Substitutions in a minibinder against a DjlA domain-containing protein

The target, from a co-chaperone DjlA N-terminal domain-containing protein of Flavobacteriales: MKSEQANWTKSELQTYILLLCANADSIETEEEIGLIKTKTNKEIFDKMYQEFSADTEEESLEKIQDNLVELEYSHKELTELRREMFEVFFSDKKFSMMENTLDKILDNILY

The starting 80-residue minibinder: SRYMIILVLIVKFFAKILNPDLYRRATKQANKVFKDPSVKNLEELLKIFEEAKEKHKDDPDIMEGLYILEAMAKAAIANQ

Backbone model:
């Protein structure tokens, strides 16, 4: 009954998600970490970094899902979070093939 | 993979602004894609996105999100 996974604040959930995005290629950079730190405070960052570092991929998704169910996000908040996730995810250009495929598909869908 | 994790997360976050039925179905299918990112499971996810596009076609923010999710799923299929 004491699941800490369902007790995150929006700031904690957001920080956790952005950390997952920054580690998409298993290599986080100081640029990605610096960007995340501008969106939160030291106490939240340190807490979520430690928890994220100990979690498996399955644990991460389960915790995020559980907290997302409990938190009330507005449409604007979800849109902003999606934009922030992409900003962090695409700040590292090491997987340019997947990014190029995605860009080409988006161009075809939108135009 | 981390790409699949991000796709699944965006689905879960985006699905929260859809109706409850689509939310449940998209979340369930996203979990299947995470555990088994086969073409079949990705195509089932795409079917849910198409249904959502028809239901929400008058909402440009929702449609933009659906196009992005569609692109991500199609890119995953193309890189199989």
């Amino acid at each position: 009954m004491k699941s800490e996974q369902a007790n995150w604040t929006k700031s904690e959930l957001q920080t956790y998600i952005l950390l997952l995005c920054a580690n998409a290629d298993s290599i986080e950079t100081e640029e990605e970490i610096g960007l995340i730190k501008t969106k939160t405070n030291k106490e939240i960052f340190d807490k979520m970094y430690q928890e994220f570092s100990a979690d498996t991929e399955e644990e991460s998704l389960e915790k995020i899902q559980d907290n997302l169910v409990e938190l009330e996000y507005s449409h604007k908040e979800l849109t902003e979070l999606r934009r922030e996730m992409f900003e962090v995810f695409f700040s590292d250009k090491k997987f340019s093939m997947m990014e190029n495929t995605l860009d080409k598909i988006l161009d075809n869908i939108l135009y | 993979s981390r790409y699949m994790i991000i796709l699944v997360l965006i689905v879960k976050f985006f699905a929260k602004i859809l109706n409850p039925d689509l939310y449940r179905r998209a979340t369930k299918q996203a979990n299947k894609v995470f555990k088994d990112p086969s073409v079949k499971n990705l195509e089932e996810l795409l079917k849910i996105f198409e249904e959502a596009k028809e239901k929400h076609k008058d909402d440009p923010d929702i449609m933009e999100g659906l196009y992005i999710l569609e692109a991500m799923a199609k890119a995953a299929i193309a890189n199989q």

The site is mostly helical, with hydrophobic target residues such as L20, L61, L78 and F86 alongside charged ones such as E57, R82 and R83. The binder meets it mainly through helices 1 and 4. All structures and outcomes here are computed, not measured. Substitutions are always in the binder, and the residues they contact are the target's.

Against the starting design, which is the current lead, R2K/L9F is predicted to make a poorer binder. Loop residue R2 hydrogen-bonds to the backbone of target N23, while L9 in helix 1 rests against L61 and I64. The mutant has no reliable modelled placement, so neither substitution can be singled out.

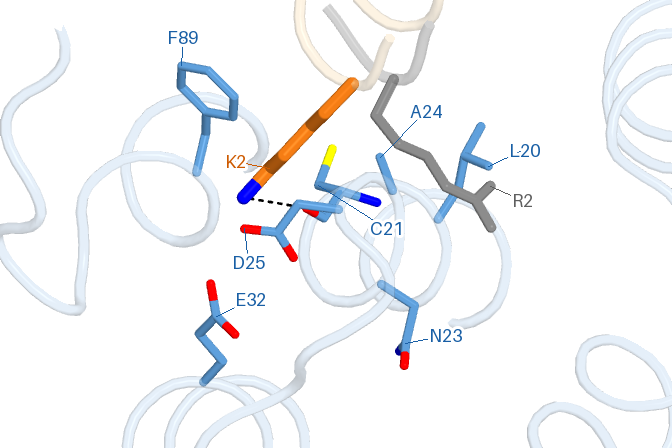
R2K near target L20, N23 and A24, with the old side chain gray, the new one orange and target residues blue. In every panel, a dashed line is a polar contact in that particular model; a bond that most other predictions lack is treated as absent in the text.

Checked in silico, D61Q looks like a wash. In this design the helix 4 aspartate has no stable target partner, and glutamine only grazes H75, so there appears to be little to lose.

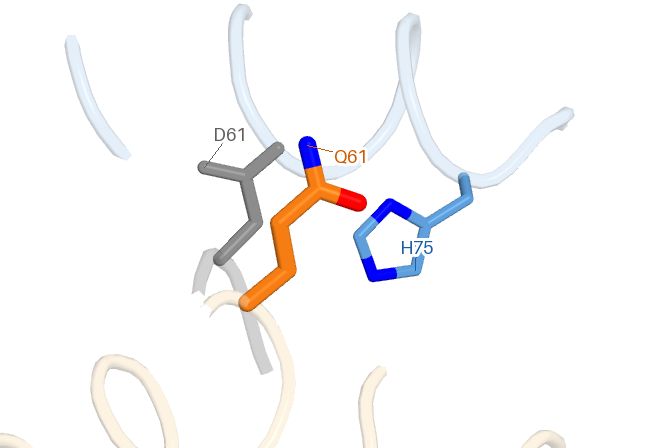
D61Q beside target H75.

The I17Q mutant is predicted to bind more strongly than the current lead, and replaces it. Glutamine keeps this helix 1 position against target H75 and L78, and adds hydrogen bonds to T79 and the H75 backbone. Its amide probably satisfies polar groups that isoleucine cannot.

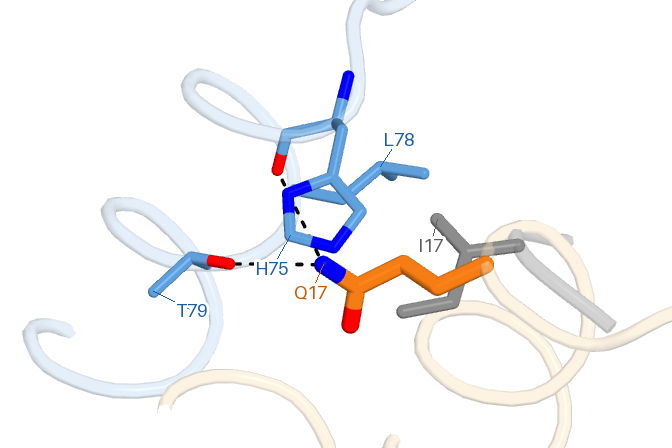
I17Q with target H75, L78 and T79.

For Q17I/A75E, the predicted outcome is a loss of affinity. The reversion removes those hydrogen bonds, glutamate in helix 4 gives up alanine's fit against target T101 and L102, and the binder shifts. The reversion alone could account for a loss, leaving the cost of A75E uncertain.

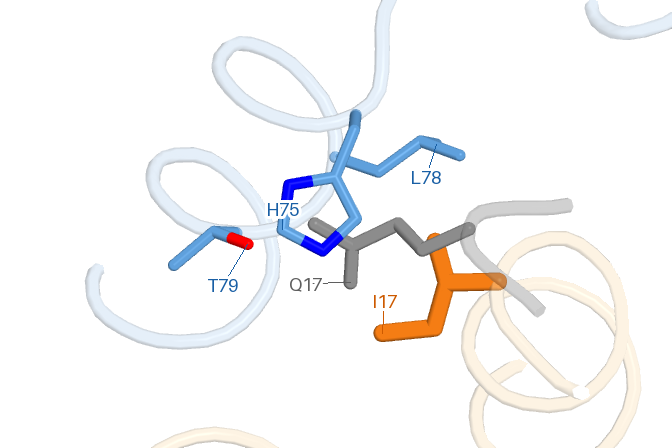
Q17I with target H75, L78 and T79.

I6V/N79D is modelled as affinity-preserving. Valine in helix 1 keeps target C21 and F89 but loses L20, while aspartate in helix 4 gives up M98 and a hydrogen bond to T101. These contacts seem dispensable, but ties are not carried forward.

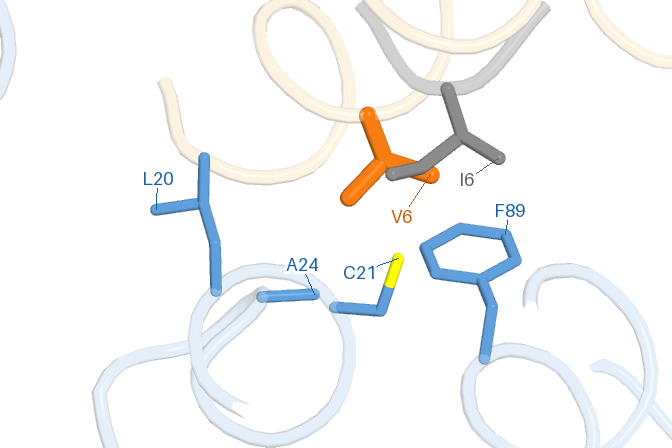
I6V among target L20, C21, A24 and F89.

Against the current lead, D61Y/M72R is predicted to make a far poorer binder, with no dependable placement. In the lead, D61 now forms a salt bridge with target R83, and M72, also in helix 4, touches L102. Losing the bridge or pushing a charge against leucine could each be costly.

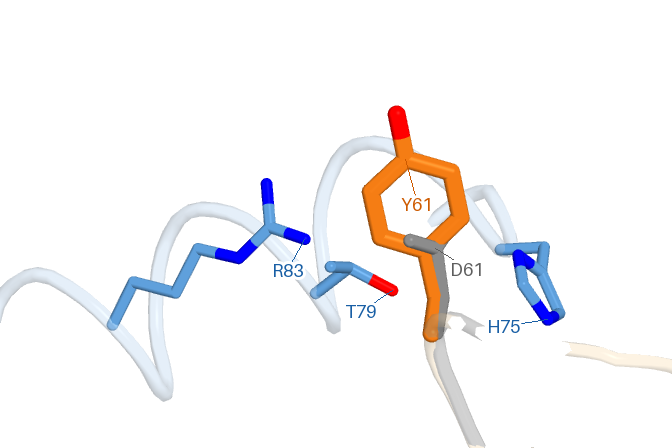
D61Y laid onto the earlier design's pose, near target H75, T79 and R83.

In silico, L9F/A71K looks like a large downgrade. L9 sits among target L20, L61, I64 and M85, and A71 in helix 4 faces I105 and L106. Neither mutant containing F9 docks convincingly, which suggests crowding, although lysine on a hydrophobic patch may also hurt.

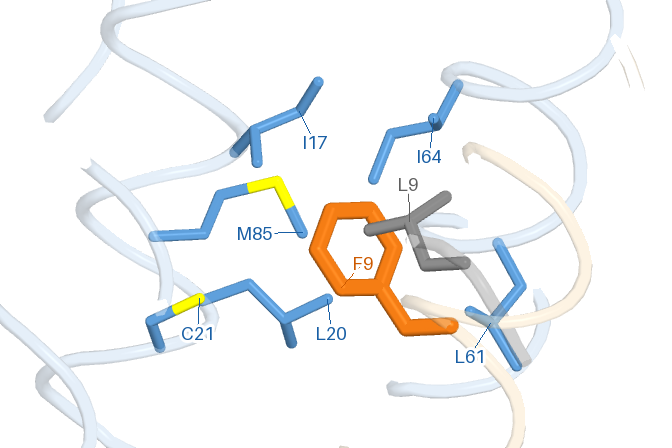
L9F among target L20, L61, I64 and M85.

E64Q/A78L is expected to bind more weakly than the current lead. In helix 4, neutral glutamine loses glutamate's salt bridges to target R82 and R83. Leucine reaches T101 and I105 where alanine hardly made contact, but apparently does not compensate.

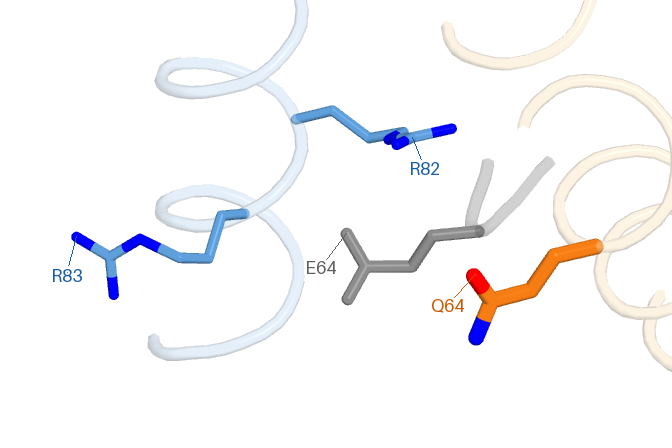
E64Q beside target R82 and R83.

For I6T/K12H, the prediction is essentially no change in affinity. Threonine keeps only target F89, losing L20 and C21, and histidine lies against Q65 without lysine's hydrogen bond. Both helix 1 positions seem to have some latitude.

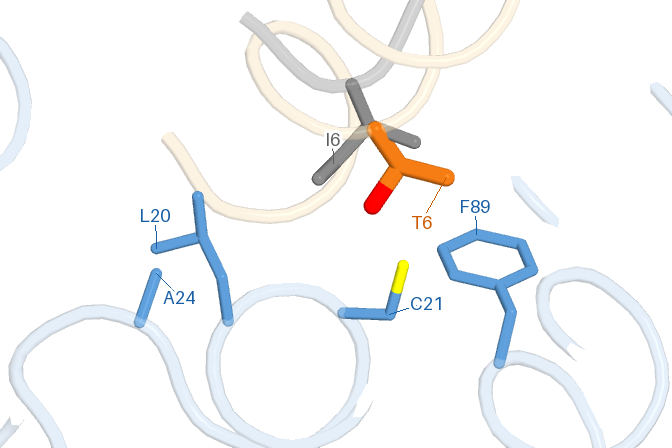
I6T among target L20, C21, A24 and F89.

I5T/L9V is modelled as strongly affinity-enhancing and becomes the current lead. Threonine stays against target L20 and adds a hydrogen bond to E57. Valine keeps I64 and M85 but releases L20 and L61, and binder V8 now meets L61. Smaller side chains may let helix 1 settle better, though the two substitutions cannot be credited separately.

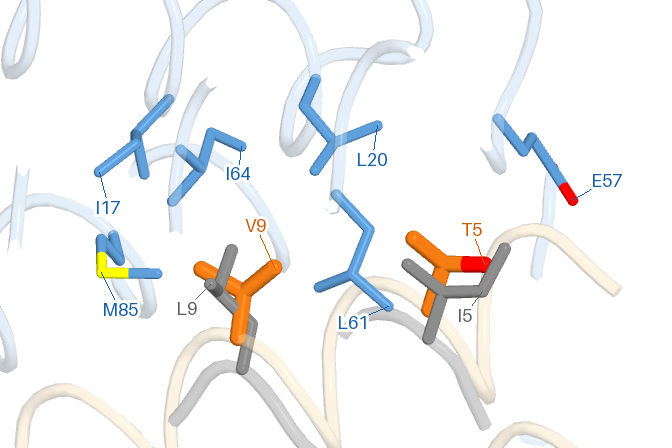
L9V and I5T with target L20, E57, L61, I64 and M85.

Against the current lead, F13K is predicted to make a far poorer binder. F13 projects from helix 1 into a hydrophobic pocket of target L13, I17, I64, L68, L78 and L81. The mutant finds no convincing placement, probably because burying a charge there is expensive.

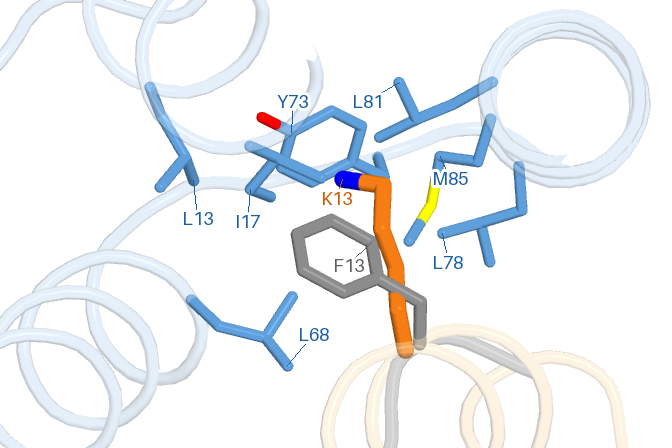
F13K laid onto the earlier design's pose, among target I17, L68, L78 and L81.

Checked computationally, R2N/E70L comes out about even. Asparagine loses arginine's salt bridges to target D25 and E57 but hydrogen-bonds with the N23 and A24 backbone, perhaps a fair exchange. In helix 4, leucine drops glutamate's contact with I109.

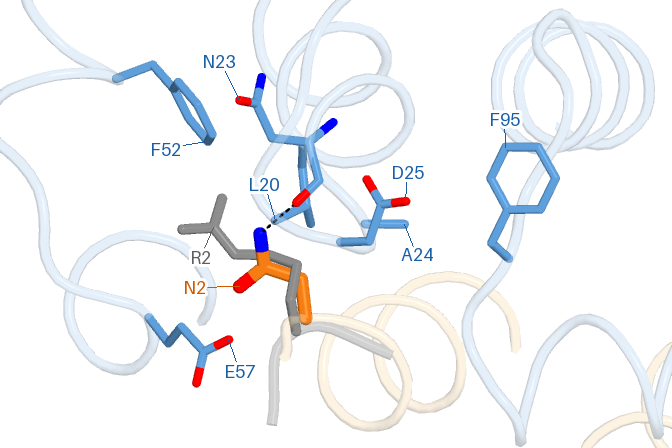
R2N near target N23, A24, D25 and E57.

D61K is predicted to bind far more weakly than the current lead. Aspartate's salt bridge to target R83 disappears, as do its backbone hydrogen bond to R82 and its contact with H75, leaving only T79. Since this substitution comes alone, placing a positive charge beside two arginines is the likely cause.

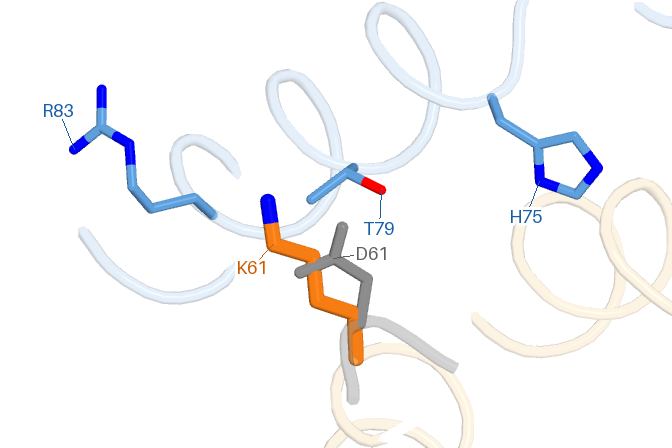
D61K with target H75, T79 and R83.

For I68F/A75G, both in helix 4, the predicted outcome is a loss of affinity. Phenylalanine extends beyond target F86 to R82 and L102, but glycine loses T101 and L102, and binder A71 parts from I105 and L106. Added bulk may displace the helix, or glycine may loosen it.

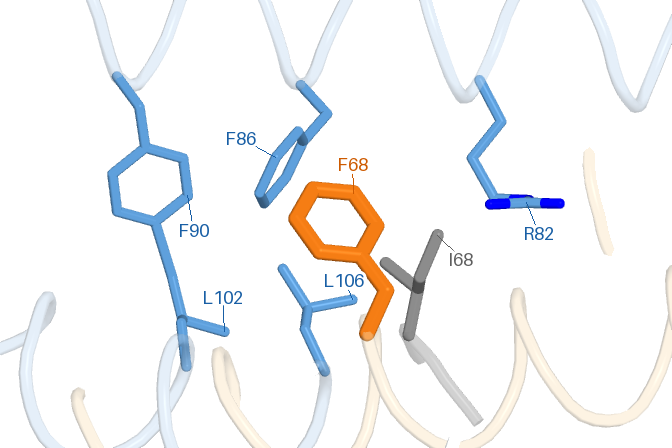
I68F among target R82, F86, L102 and L106.

I6W/A75L is modelled as affinity-preserving. Tryptophan keeps target C21 and F89 while trading L20 and F95 for A24 and F86. Leucine keeps T101 and trades L102 for M98 and I105. Both positions seem to accommodate larger hydrophobic groups without net benefit.

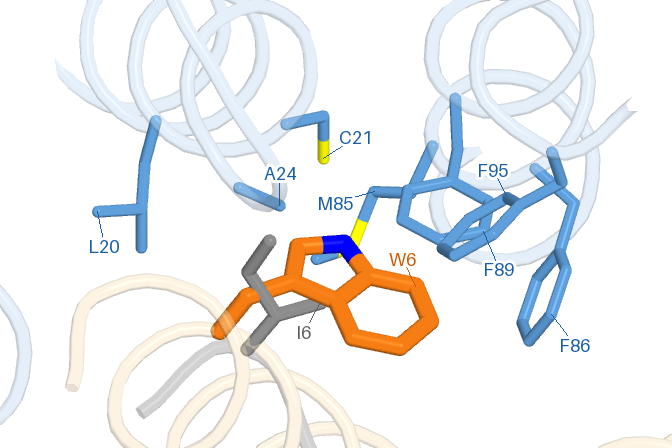
I6W among target C21, A24, F86 and F89.

Against the current lead, I10G/F13I is predicted to make a far better binder, and both substitutions are carried forward. Glycine leaves target R82 and only brushes M85, while isoleucine retains L68, L78 and L81 from phenylalanine's pocket. Binder R2 gains hydrogen bonds to N23, A24 and S26 but loses its salt bridge to E57. Helix 1 may seat more comfortably, though the contacts alone do not explain so large a gain.

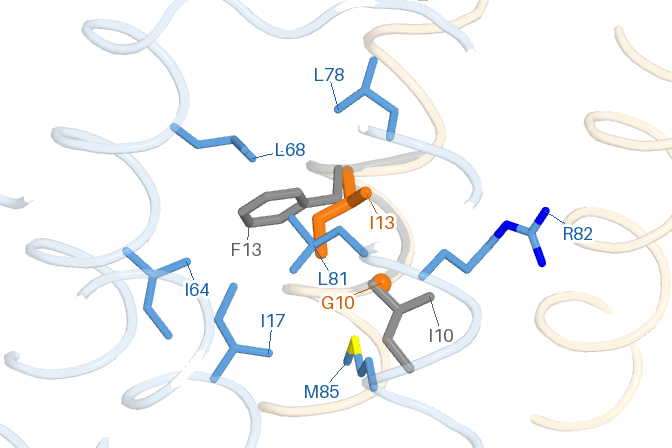
F13I and I10G with target L68, L78, L81, R82 and M85.

In silico, F34Q/K74E looks like a downgrade. F34 in helix 2 covers target E58 and L61, whereas glutamine reaches only L61. Position 74 in helix 4 skims I105 either way. Lost aromatic packing is plausible, but the charge reversal could also matter.

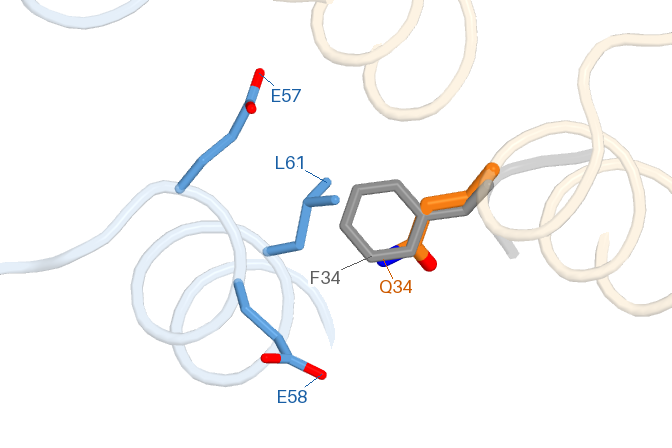
F34Q with target E57, E58 and L61.

D61E/I62M is expected to bind about as strongly as the current lead. Glutamate preserves the salt bridge to target R83, and methionine next door touches H75 as isoleucine does. At position 61, charge appears to matter more than length.

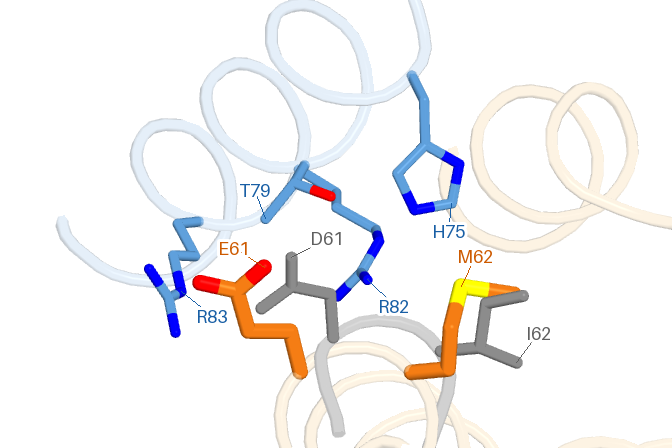
D61E and I62M with target H75, T79, R82 and R83.

For T5Y/V8W, the predicted outcome is a loss of affinity. Tyrosine replaces threonine's hydrogen bond to target E57 with bonds to the E57 and L61 backbone, and tryptophan spreads from L61 to I64 and Q65. However, binder R2 loses its bonds to the N23 and A24 backbone, so the bulk may unsettle the start of helix 1.

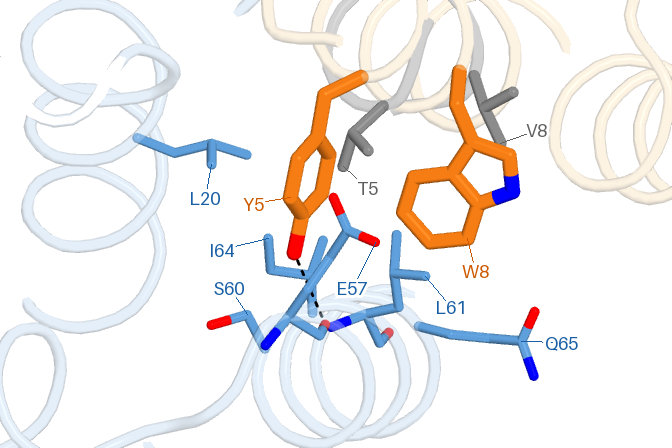
T5Y and V8W with target L20, E57, L61, I64 and Q65.

The best design overall carries I5T/L9V/I10G/F13I/I17Q and is predicted to bind far better than the start, with a confidently modelled interface: SRYMTILVVGVKIFAKQLNPDLYRRATKQANKVFKDPSVKNLEELLKIFEEAKEKHKDDPDIMEGLYILEAMAKAAIANQ

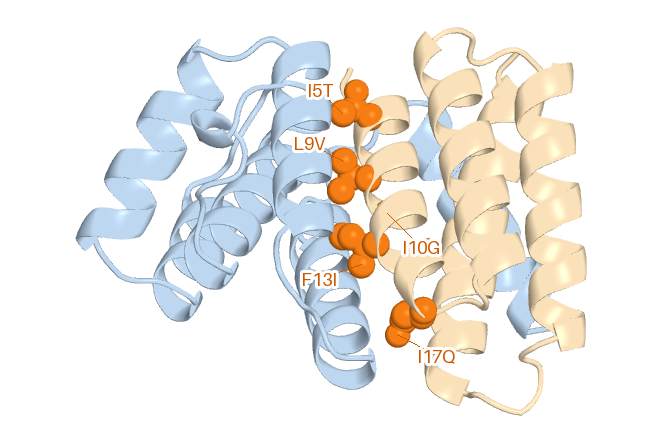
The final complex, with the target pale blue, the binder pale orange and side chains that differ from the start as orange spheres.

The predictions favor compact side chains where helix 1 meets the target's hydrophobic surface: valine at binder position 9 and isoleucine at 13, with glycine at 10. They favor hydrogen bonds on either side, from T5 to target E57 and from Q17 to target H75 and T79. Of these gains, only that of Q17 is isolated; the others come in pairs. On helix 4, they favor acidic residues at 61 and 64 facing target R82 and R83. Paired substitutions also suggest keeping binder F34 and nonpolar residues at 71, 72 and 75, while position 6 tolerates varied sizes.

The clearest things to avoid, by these predictions, are positive charges at binder positions 13 and 61. Large aromatics at 5, 8, 9 and 68 are also suspect, since each appears only in poorer mutants, even where it touches more of the target.